Scientist: The binder covers a patch of helices and loops on the gamma-glutamylcyclotransferase AIG2-like domain-containing protein from Firmicutes bacterium HGW-Firmicutes-9.

The target sequence is MNNRYYAAYGAGLNRAEMAKRCPTAKPIGASILRNYRLIFRGSHAAAVANIEPAKGCSVPILIWEITPADEMSLNLYEGFPHLFEKQQLRVRLDGKLVNCMTYVMLGDRPLGKPSAFYYSAVLEGYKAAGFDAEILRNAVQNESDEAPDS

The 91-residue minibinder starts as MVKTLSKEELFKMIDSFEILEKFRQELFKYVDSANEEDLQYVTVGVKILNQMGGKPTKPLESEDENGKAYLFGQSVEDFIDTAKESLKELQ

Predicted structure:
Amino acid sequence: MNNRYYAAYGAGLNRAEMAKRCPTAKPIGASILRNYRLIFRGSHAAAVANIEPAKGCSVPILIWEITPADEMSLNLYEGFPHLFEKQQLRVRLDGKLVNCMTYVMLGDRPLGKPSAFYYSAVLEGYKAAGFDAEILRNAVQNESDEAPDS
Amino acid sequence: MVKTLSKEELFKMIDSFEILEKFRQELFKYVDSANEEDLQYVTVGVKILNQMGGKPTKPLESEDENGKAYLFGQSVEDFIDTAKESLKELQ
């Protein structure tokens, strides 16, 4: 039985959500994924958080130690391997580089808005972790195609 | 050892979930025609959904233009295939 590190950037920031989804997961610490940006992609009103390379941008992450049972639950929640794939990240945590698994959306789905419920769950995670909520707000605003909303 | 549920036990659990009715019916059809190996994968998926409270914490249920239903953005077939692939990878 081999535990591993999982890097969360979306709903997995929410402690209450993670407690249901991954009852044996333990939070290890927060870090920053450099040269990635947070975005929301998927069909209209059902978009979920994703990350993609973006020079000069950063995404705050929460690192979890998860069990194989926790990972199985995450796979079902994320739709692995059909909607999301797994990627390995090397991130700095407390001065050390650690290897983490994360989920990244497959394909080029359109930008979209998350549901209010999903957005609130991610925002709660941001607040609990002390992350800059402007990052989350900006990710949602990219969906508008920069058209002025008057 | 994962205990595979009977078709009757699976129907009862699936009937109790708060999920899109079309997805429930597609899942019932899958269970009804499933062989013993597939029931193992269905059992894993159903137990995990039950662990989450028998309904999605965030509703990602939808129907496409052909009436096919999705849960967490996955068809029934993909949902069960995710359970299968996860057992292979994590055992």
């Amino acid at each position: 039985m081999n535990n591993r590190y999982y890097a969360a950037y979306g709903a997995g920031l929410n402690r209450a959500e993670m407690a249901k989804r991954c009852p044996t997961a333990k939070p290890i610490g927060a870090s920053i994924l450099r040269n990635y940006r947070l975005i929301f992609r998927g069909s209209h009103a059902a978009a979920v958080a994703n990350i993609e390379p973006a020079k000069g941008c950063s995404v705050p992450i929460l690192i979890w130690e998860i069990t194989p049972a926790d990972e199985m639950s995450l796979n079902l929640y994320e739709g692995f391997p059909h909607l999301f794939e797994k990627q390995q990240l090397r991130v700095r945590l407390d001065g050390k580089l650690v290897n983490c698994m994360t989920y990244v959306m497959l394909g080029d789905r359109p930008l979209g808005k998350p549901s209010a419920f999903y957005y609130s769950a991610v925002l709660e995670g941001y607040k609990a972790a002390g992350f800059d909520a402007e990052i989350l707000r900006n990710a949602v605003q990219n969906e508008s195609d920069e058209a002025p909303d008057s | 050892m994962v205990k595979t549920l009977s078709k009757e036990e699976l129907f009862k659990m699936i009937d109790s979930f708060e999920i899109l009715e079309k997805f429930r019916q597609e899942l019932f059809k899958y269970v009804d025609s499933a062989n013993e190996e597939d029931l193992q994968y269905v059992t894993v998926g159903v137990k995990i959904l039950n662990q989450m409270g028998g309904k999605p914490t965030k509703p990602l249920e939808s129907e496409d233009e052909n009436g096919k239903a999705y849960l967490f953005g996955q068809s029934v077939e993909d949902f069960i295939d995710t359970a299968k692939e996860s057992l292979k990878e994590l055992q």

Colleague: All structures and outcomes here are computed predictions, untested by experiment.

Scientist: Take Q51L/L60I. The binder's Gln51, in helix 3, hydrogen-bonds to the target's Ser73 and the backbone of Lys20 and Arg21, and touches Pro23. Its loop residue Leu60 meets target Val48.

Colleague: The modelled interface deteriorates sharply. Leu51 only grazes target Lys20, and Ile60 shifts to Ala45. Leucine's side chain cannot hydrogen-bond, a likely cause, though both replacements could contribute.

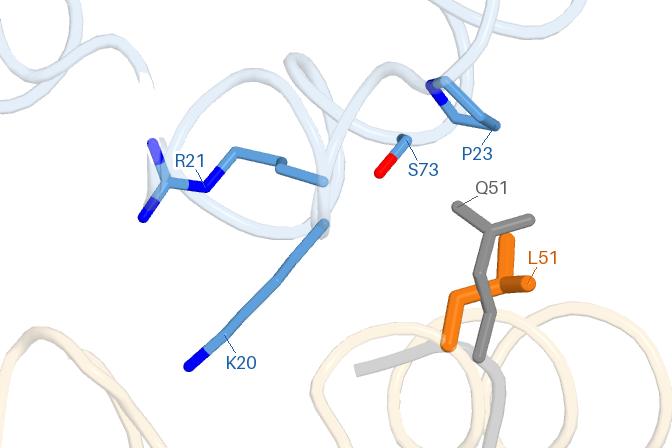
Q51L near target Lys20, Arg21, Pro23 and Ser73, with the old side chain gray, the new orange and target residues blue. Dashes in these pictures mark polar contacts in a single prediction; a bond that most other predictions lack is treated as absent in the text.

Scientist: What about Q74L/D78E? The binder's loop residue Gln74 bonds to the target's Leu76 backbone and touches Gly79 and Leu83. Asp78, in helix 4, meets target His82.

Colleague: The modelled interface improves, and this mutant becomes the parent sequence. Leu74 lies against target Gly79 and His82, while Glu78 keeps the His82 contact. Binder Lys58 gains a bond to the target's Tyr77 backbone. Nonpolar cover may suit this loop, but neither replacement can be credited alone.

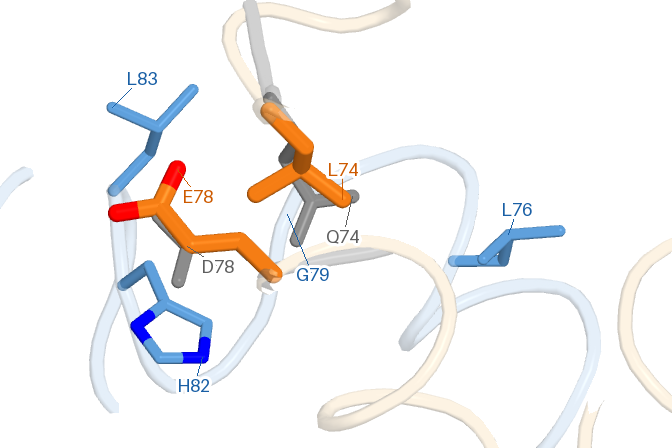
Q74L/D78E beside target Leu76, Gly79, His82 and Leu83.

Scientist: And S86Y/E89R, in helix 4? Binder Ser86 touches target Met72 and hydrogen-bonds to Asn75. Binder Glu89 pairs with target Lys86 but sits near the like-charged Glu71.

Colleague: The modelled interface deteriorates badly, with no reliable placement of the binder. Tyrosine may be too bulky for serine's spot, or arginine may repel target Lys86.

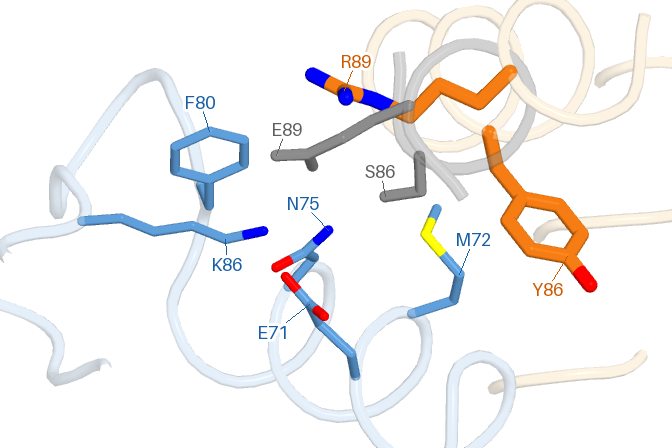
S86Y/E89R with target Glu71, Met72, Asn75, Phe80 and Lys86.

Scientist: In I48V/L90F, binder Ile48 of helix 3 starts against target Met72, Ser73 and Leu76, and Leu90 of helix 4 against Glu71 and Met72.

Colleague: This mutant's modelled interface deteriorates. Val48 no longer reaches target Met72, while Phe90 adds Pro68. The shorter valine may leave a gap that the ring doesn't make up for.

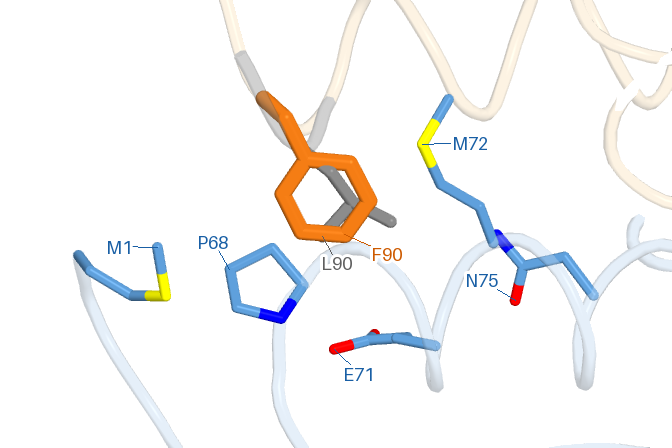
L90F near target Pro68, Glu71, Met72 and Asn75.

Scientist: How about F72W/D81H? The binder's loop residue Phe72 rests on target Leu76 and Tyr77. Asp81, in helix 4, touches and hydrogen-bonds to target His82.

Colleague: Again the modelled interface deteriorates. Both new residues keep those contacts, which leaves the result largely unexplained, though binder Met52 loses target Tyr77.

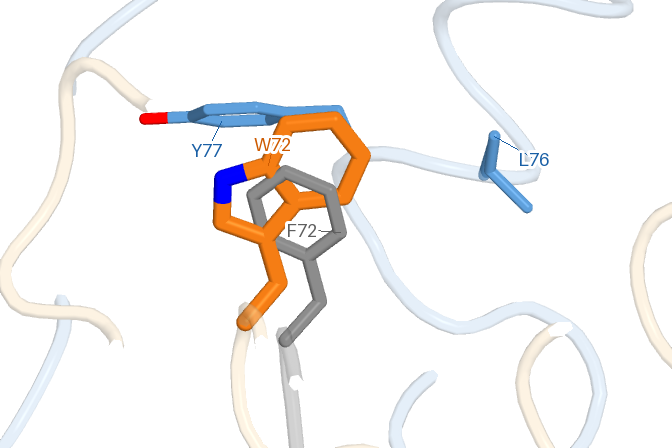
F72W against target Leu76 and Tyr77.

Scientist: Consider M52L/E89A. Binder Met52, in helix 3, touches target Ser73 and Tyr77, and Glu89 has its salt bridge to target Lys86.

Colleague: The pair makes the modelled interface deteriorate. Leu52 meets target Arg21 instead, and Ala89 makes no lasting contact. Losing the bridge or methionine's reach may outweigh any relief from repulsion.

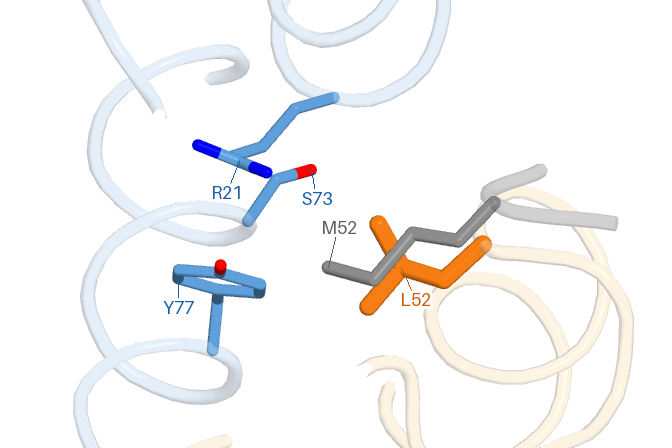
M52L among target Arg21, Ser73 and Tyr77.

Scientist: What of K58Y/F72Y? The binder's loop residue Lys58 touches target Val48, Tyr77 and Tyr118, bonds to the Tyr77 backbone and pairs with the target's Glu78. Binder Phe72 covers Leu76 and Tyr77.

Colleague: There is a large deterioration in the modelled interface. Tyr58 meets target Tyr77, Phe117 and Tyr118 without the polar bonds, and Tyr72 loses Leu76. Binder Met52 and Leu60 also lose contacts, so the added bulk may displace neighbors.

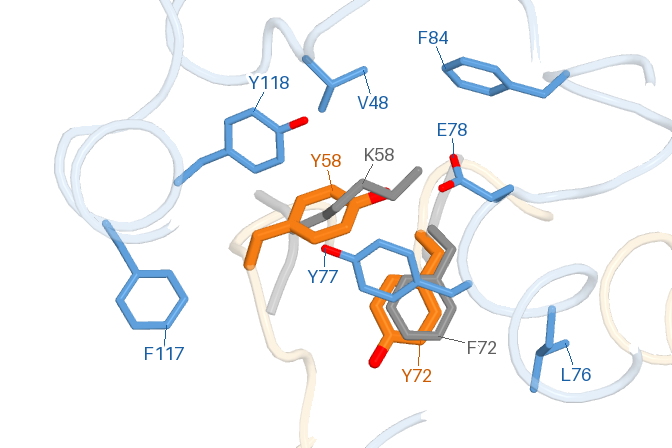
K58Y/F72Y near target Val48, Leu76, Tyr77, Glu78, Phe117 and Tyr118.

Scientist: Q51K changes only the binder glutamine that touches target Pro23 and bonds to Ser73 and the Arg21 backbone.

Colleague: The modelled interface deteriorates steeply. Lys51 merely brushes target Lys20 and Ala69. As with leucine, the hydrogen bonds vanish, suggesting this spot needs an amide that both donates and accepts.

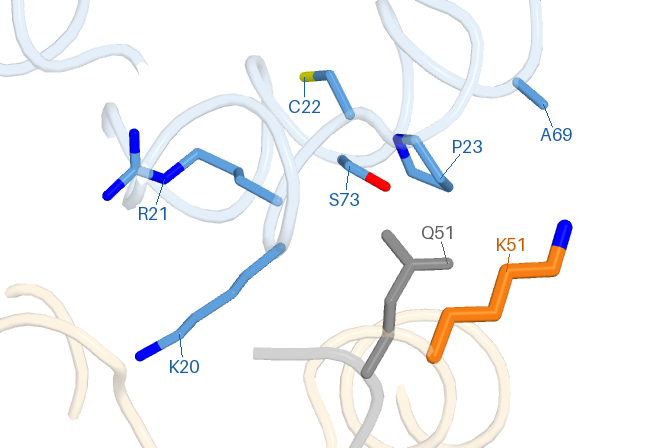
Q51K with target Lys20, Arg21, Pro23, Ala69 and Ser73.

Scientist: And K58R, replacing the binder lysine that bonds to target Tyr77 and Glu78?

Colleague: The modelled interface holds about level, so the parent sequence stays. Arg58 lies against target Tyr77 and Phe117 without either bond, so the salt bridge seems dispensable.

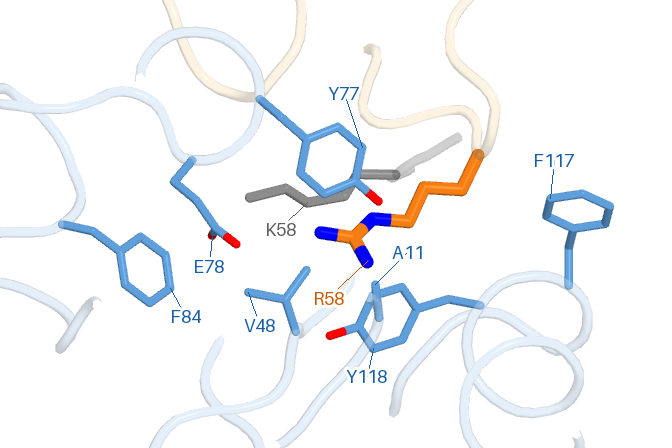
K58R near target Val48, Tyr77, Glu78, Phe117 and Tyr118.

Scientist: K58L/F72V replaces that same lysine and the binder ring covering target Leu76 and Tyr77.

Colleague: Here the modelled interface deteriorates greatly. Leu58 touches target Tyr77, Phe117, Tyr118 and Ala121, but Val72 hardly reaches Leu76, Tyr77 or Leu83. Losing the ring may leave a hollow, though the leucine could share the blame.

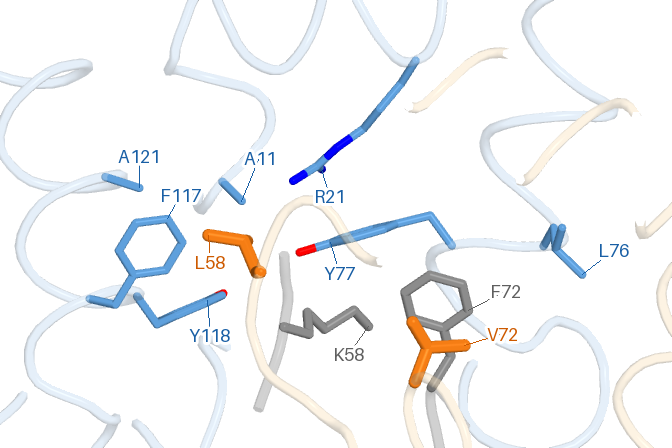
K58L/F72V near target Leu76, Tyr77, Phe117, Tyr118 and Ala121.

Scientist: What does E78L do? The binder's Glu78 leans on target His82.

Colleague: It causes a marked deterioration of the modelled interface. Leu78 still meets target His82, but binder Leu74 loses Gly79 and His82, and Lys58 loses its backbone bond. An acidic side chain may help keep the neighboring loop seated.

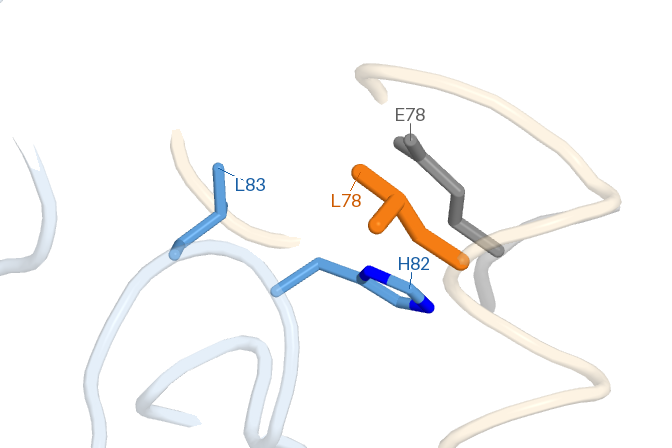
E78L beside target His82 and Leu83.

Scientist: Take T57M/L74H. The binder's loop residue Thr57 hydrogen-bonds to target Arg21, and Leu74 covers Gly79 and His82.

Colleague: The modelled interface deteriorates heavily. Met57 touches target Glu17, and His74 bonds to the Leu76 and Gly79 backbone but leaves His82. Binder Met52 and Lys58 both lose target Tyr77. The new bonds apparently cannot offset these losses.

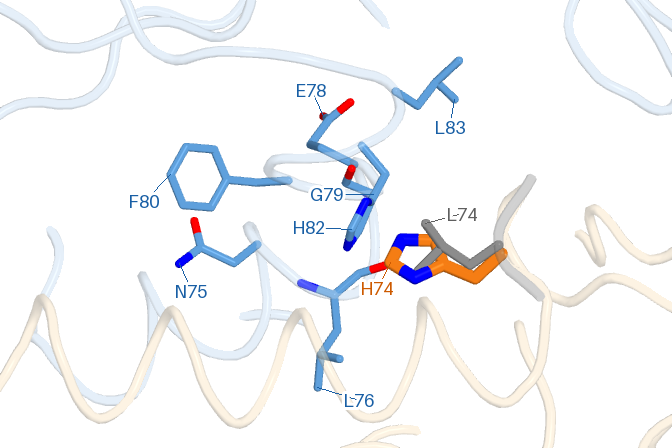
L74H near target Leu76, Gly79 and His82.

Scientist: And T82I? Binder Thr82, in helix 4, nestles against target Asn75, Leu76 and Phe80, and bonds to the Phe80 backbone.

Colleague: The modelled interface deteriorates severely, and the binder has no dependable position. Isoleucine is larger and lacks the hydroxyl, so it probably crowds the site and leaves that backbone unpaired.

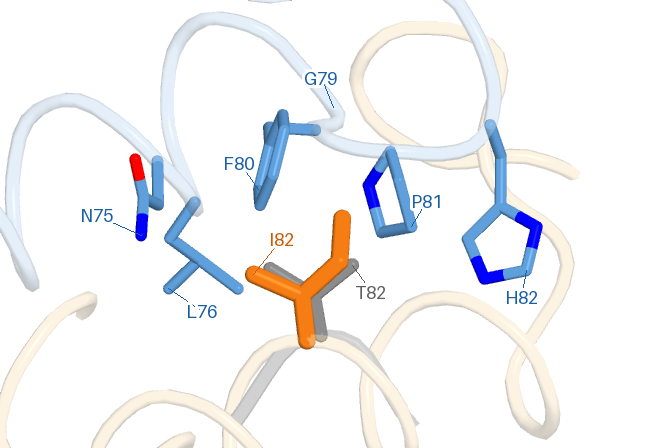
T82I laid onto the parent's pose, with target Asn75, Leu76, Phe80 and His82.

Scientist: In K58N/D81I, binder Lys58 starts with its bonds to target Tyr77 and Glu78, and Asp81 with its bond to His82.

Colleague: The modelled interface improves, giving a new parent sequence. Asn58 touches only target Tyr118, Ile81 has no persistent partner, and binder Thr57 gains Phe117. These contacts don't explain the gain or show which replacement supplies it.

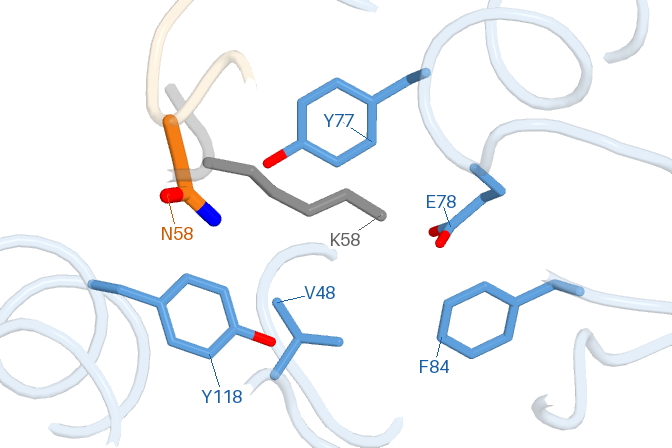
K58N near target Val48, Tyr77, Glu78 and Tyr118.

Scientist: What about E85I? Binder Glu85, in helix 4, has no stable contact with the target.

Colleague: With it the modelled interface improves, and the replacement is carried forward. Ile85 settles on target Pro81, while binder Ile81 gains His82 and Thr82 regains packing against Phe80. A nonpolar side chain probably suits the proline ring and steadies the helix against this loop.

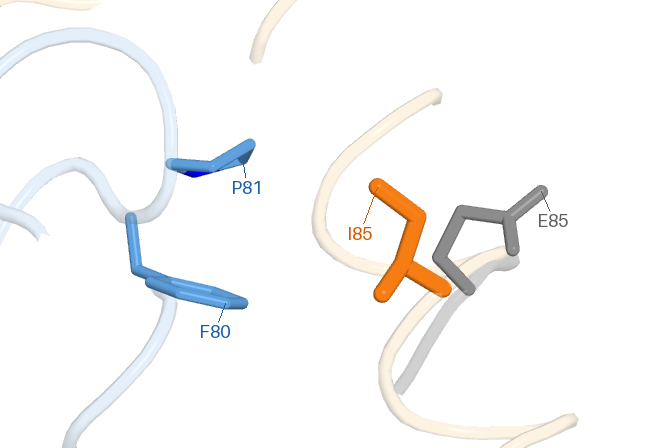
E85I beside target Phe80 and Pro81.

Scientist: And N58K/F72L? Binder Asn58 now touches target Phe117 and Tyr118, and Phe72 rests on Leu76 and Tyr77.

Colleague: The modelled interface deteriorates. Lys58 recovers its salt bridge with target Glu78, and Leu72 keeps both contacts, but binder Thr57 loses a backbone bond to Tyr77 and Met52 leaves Arg21. The loop may sit less well, through either replacement.

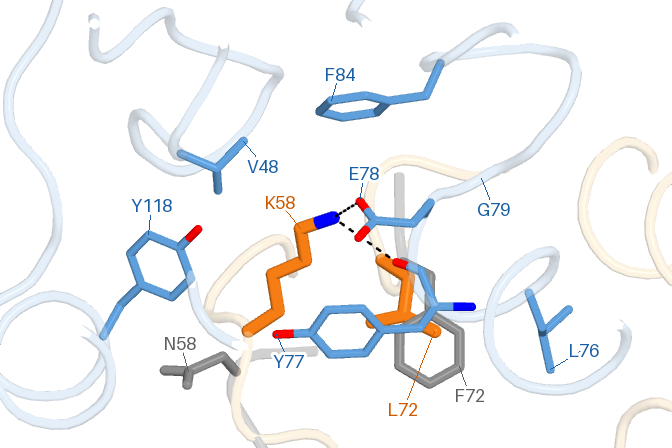
N58K/F72L near target Val48, Leu76, Tyr77, Glu78 and Tyr118.

Scientist: Which design comes out best?

Colleague: The one carrying K58N/Q74L/D78E/D81I/E85I, whose modelled interface is confidently predicted and greatly improved over the start.

Its sequence is MVKTLSKEELFKMIDSFEILEKFRQELFKYVDSANEEDLQYVTVGVKILNQMGGKPTNPLESEDENGKAYLFGLSVEEFIITAKISLKELQ

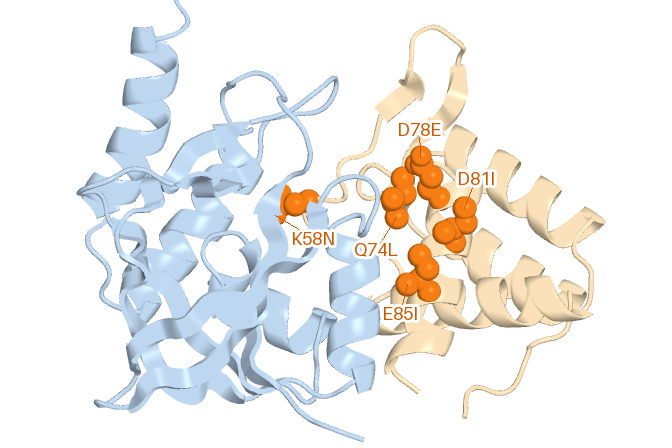
The final complex, target pale blue and binder pale orange, with side chains that differ from the start as orange spheres.

Scientist: So what does this target want from a binder?

Colleague: The predictions favor nonpolar cover for the target's Met72, Leu76 and Tyr77, supplied by binder Ile48, Phe72, Phe79 and Leu90. Around it they favor precise hydrogen bonds: binder Gln51 to target Ser73 and the Arg21 backbone, Thr82 to the Phe80 backbone, and probably Ser86 to Asn75. Along the target's loop from Gly79 to His82, they favor binder Ile85 and an acidic residue at 78, with Leu74 and Ile81 supported only in combination. Binder position 58 accommodates polar residues and needs no salt bridge.

They disfavor leucine or lysine at binder position 51, leucine at 78 and isoleucine at 82. Extra bulk at 86 and any replacement of Phe72 also look risky, although those changes always come with a second one.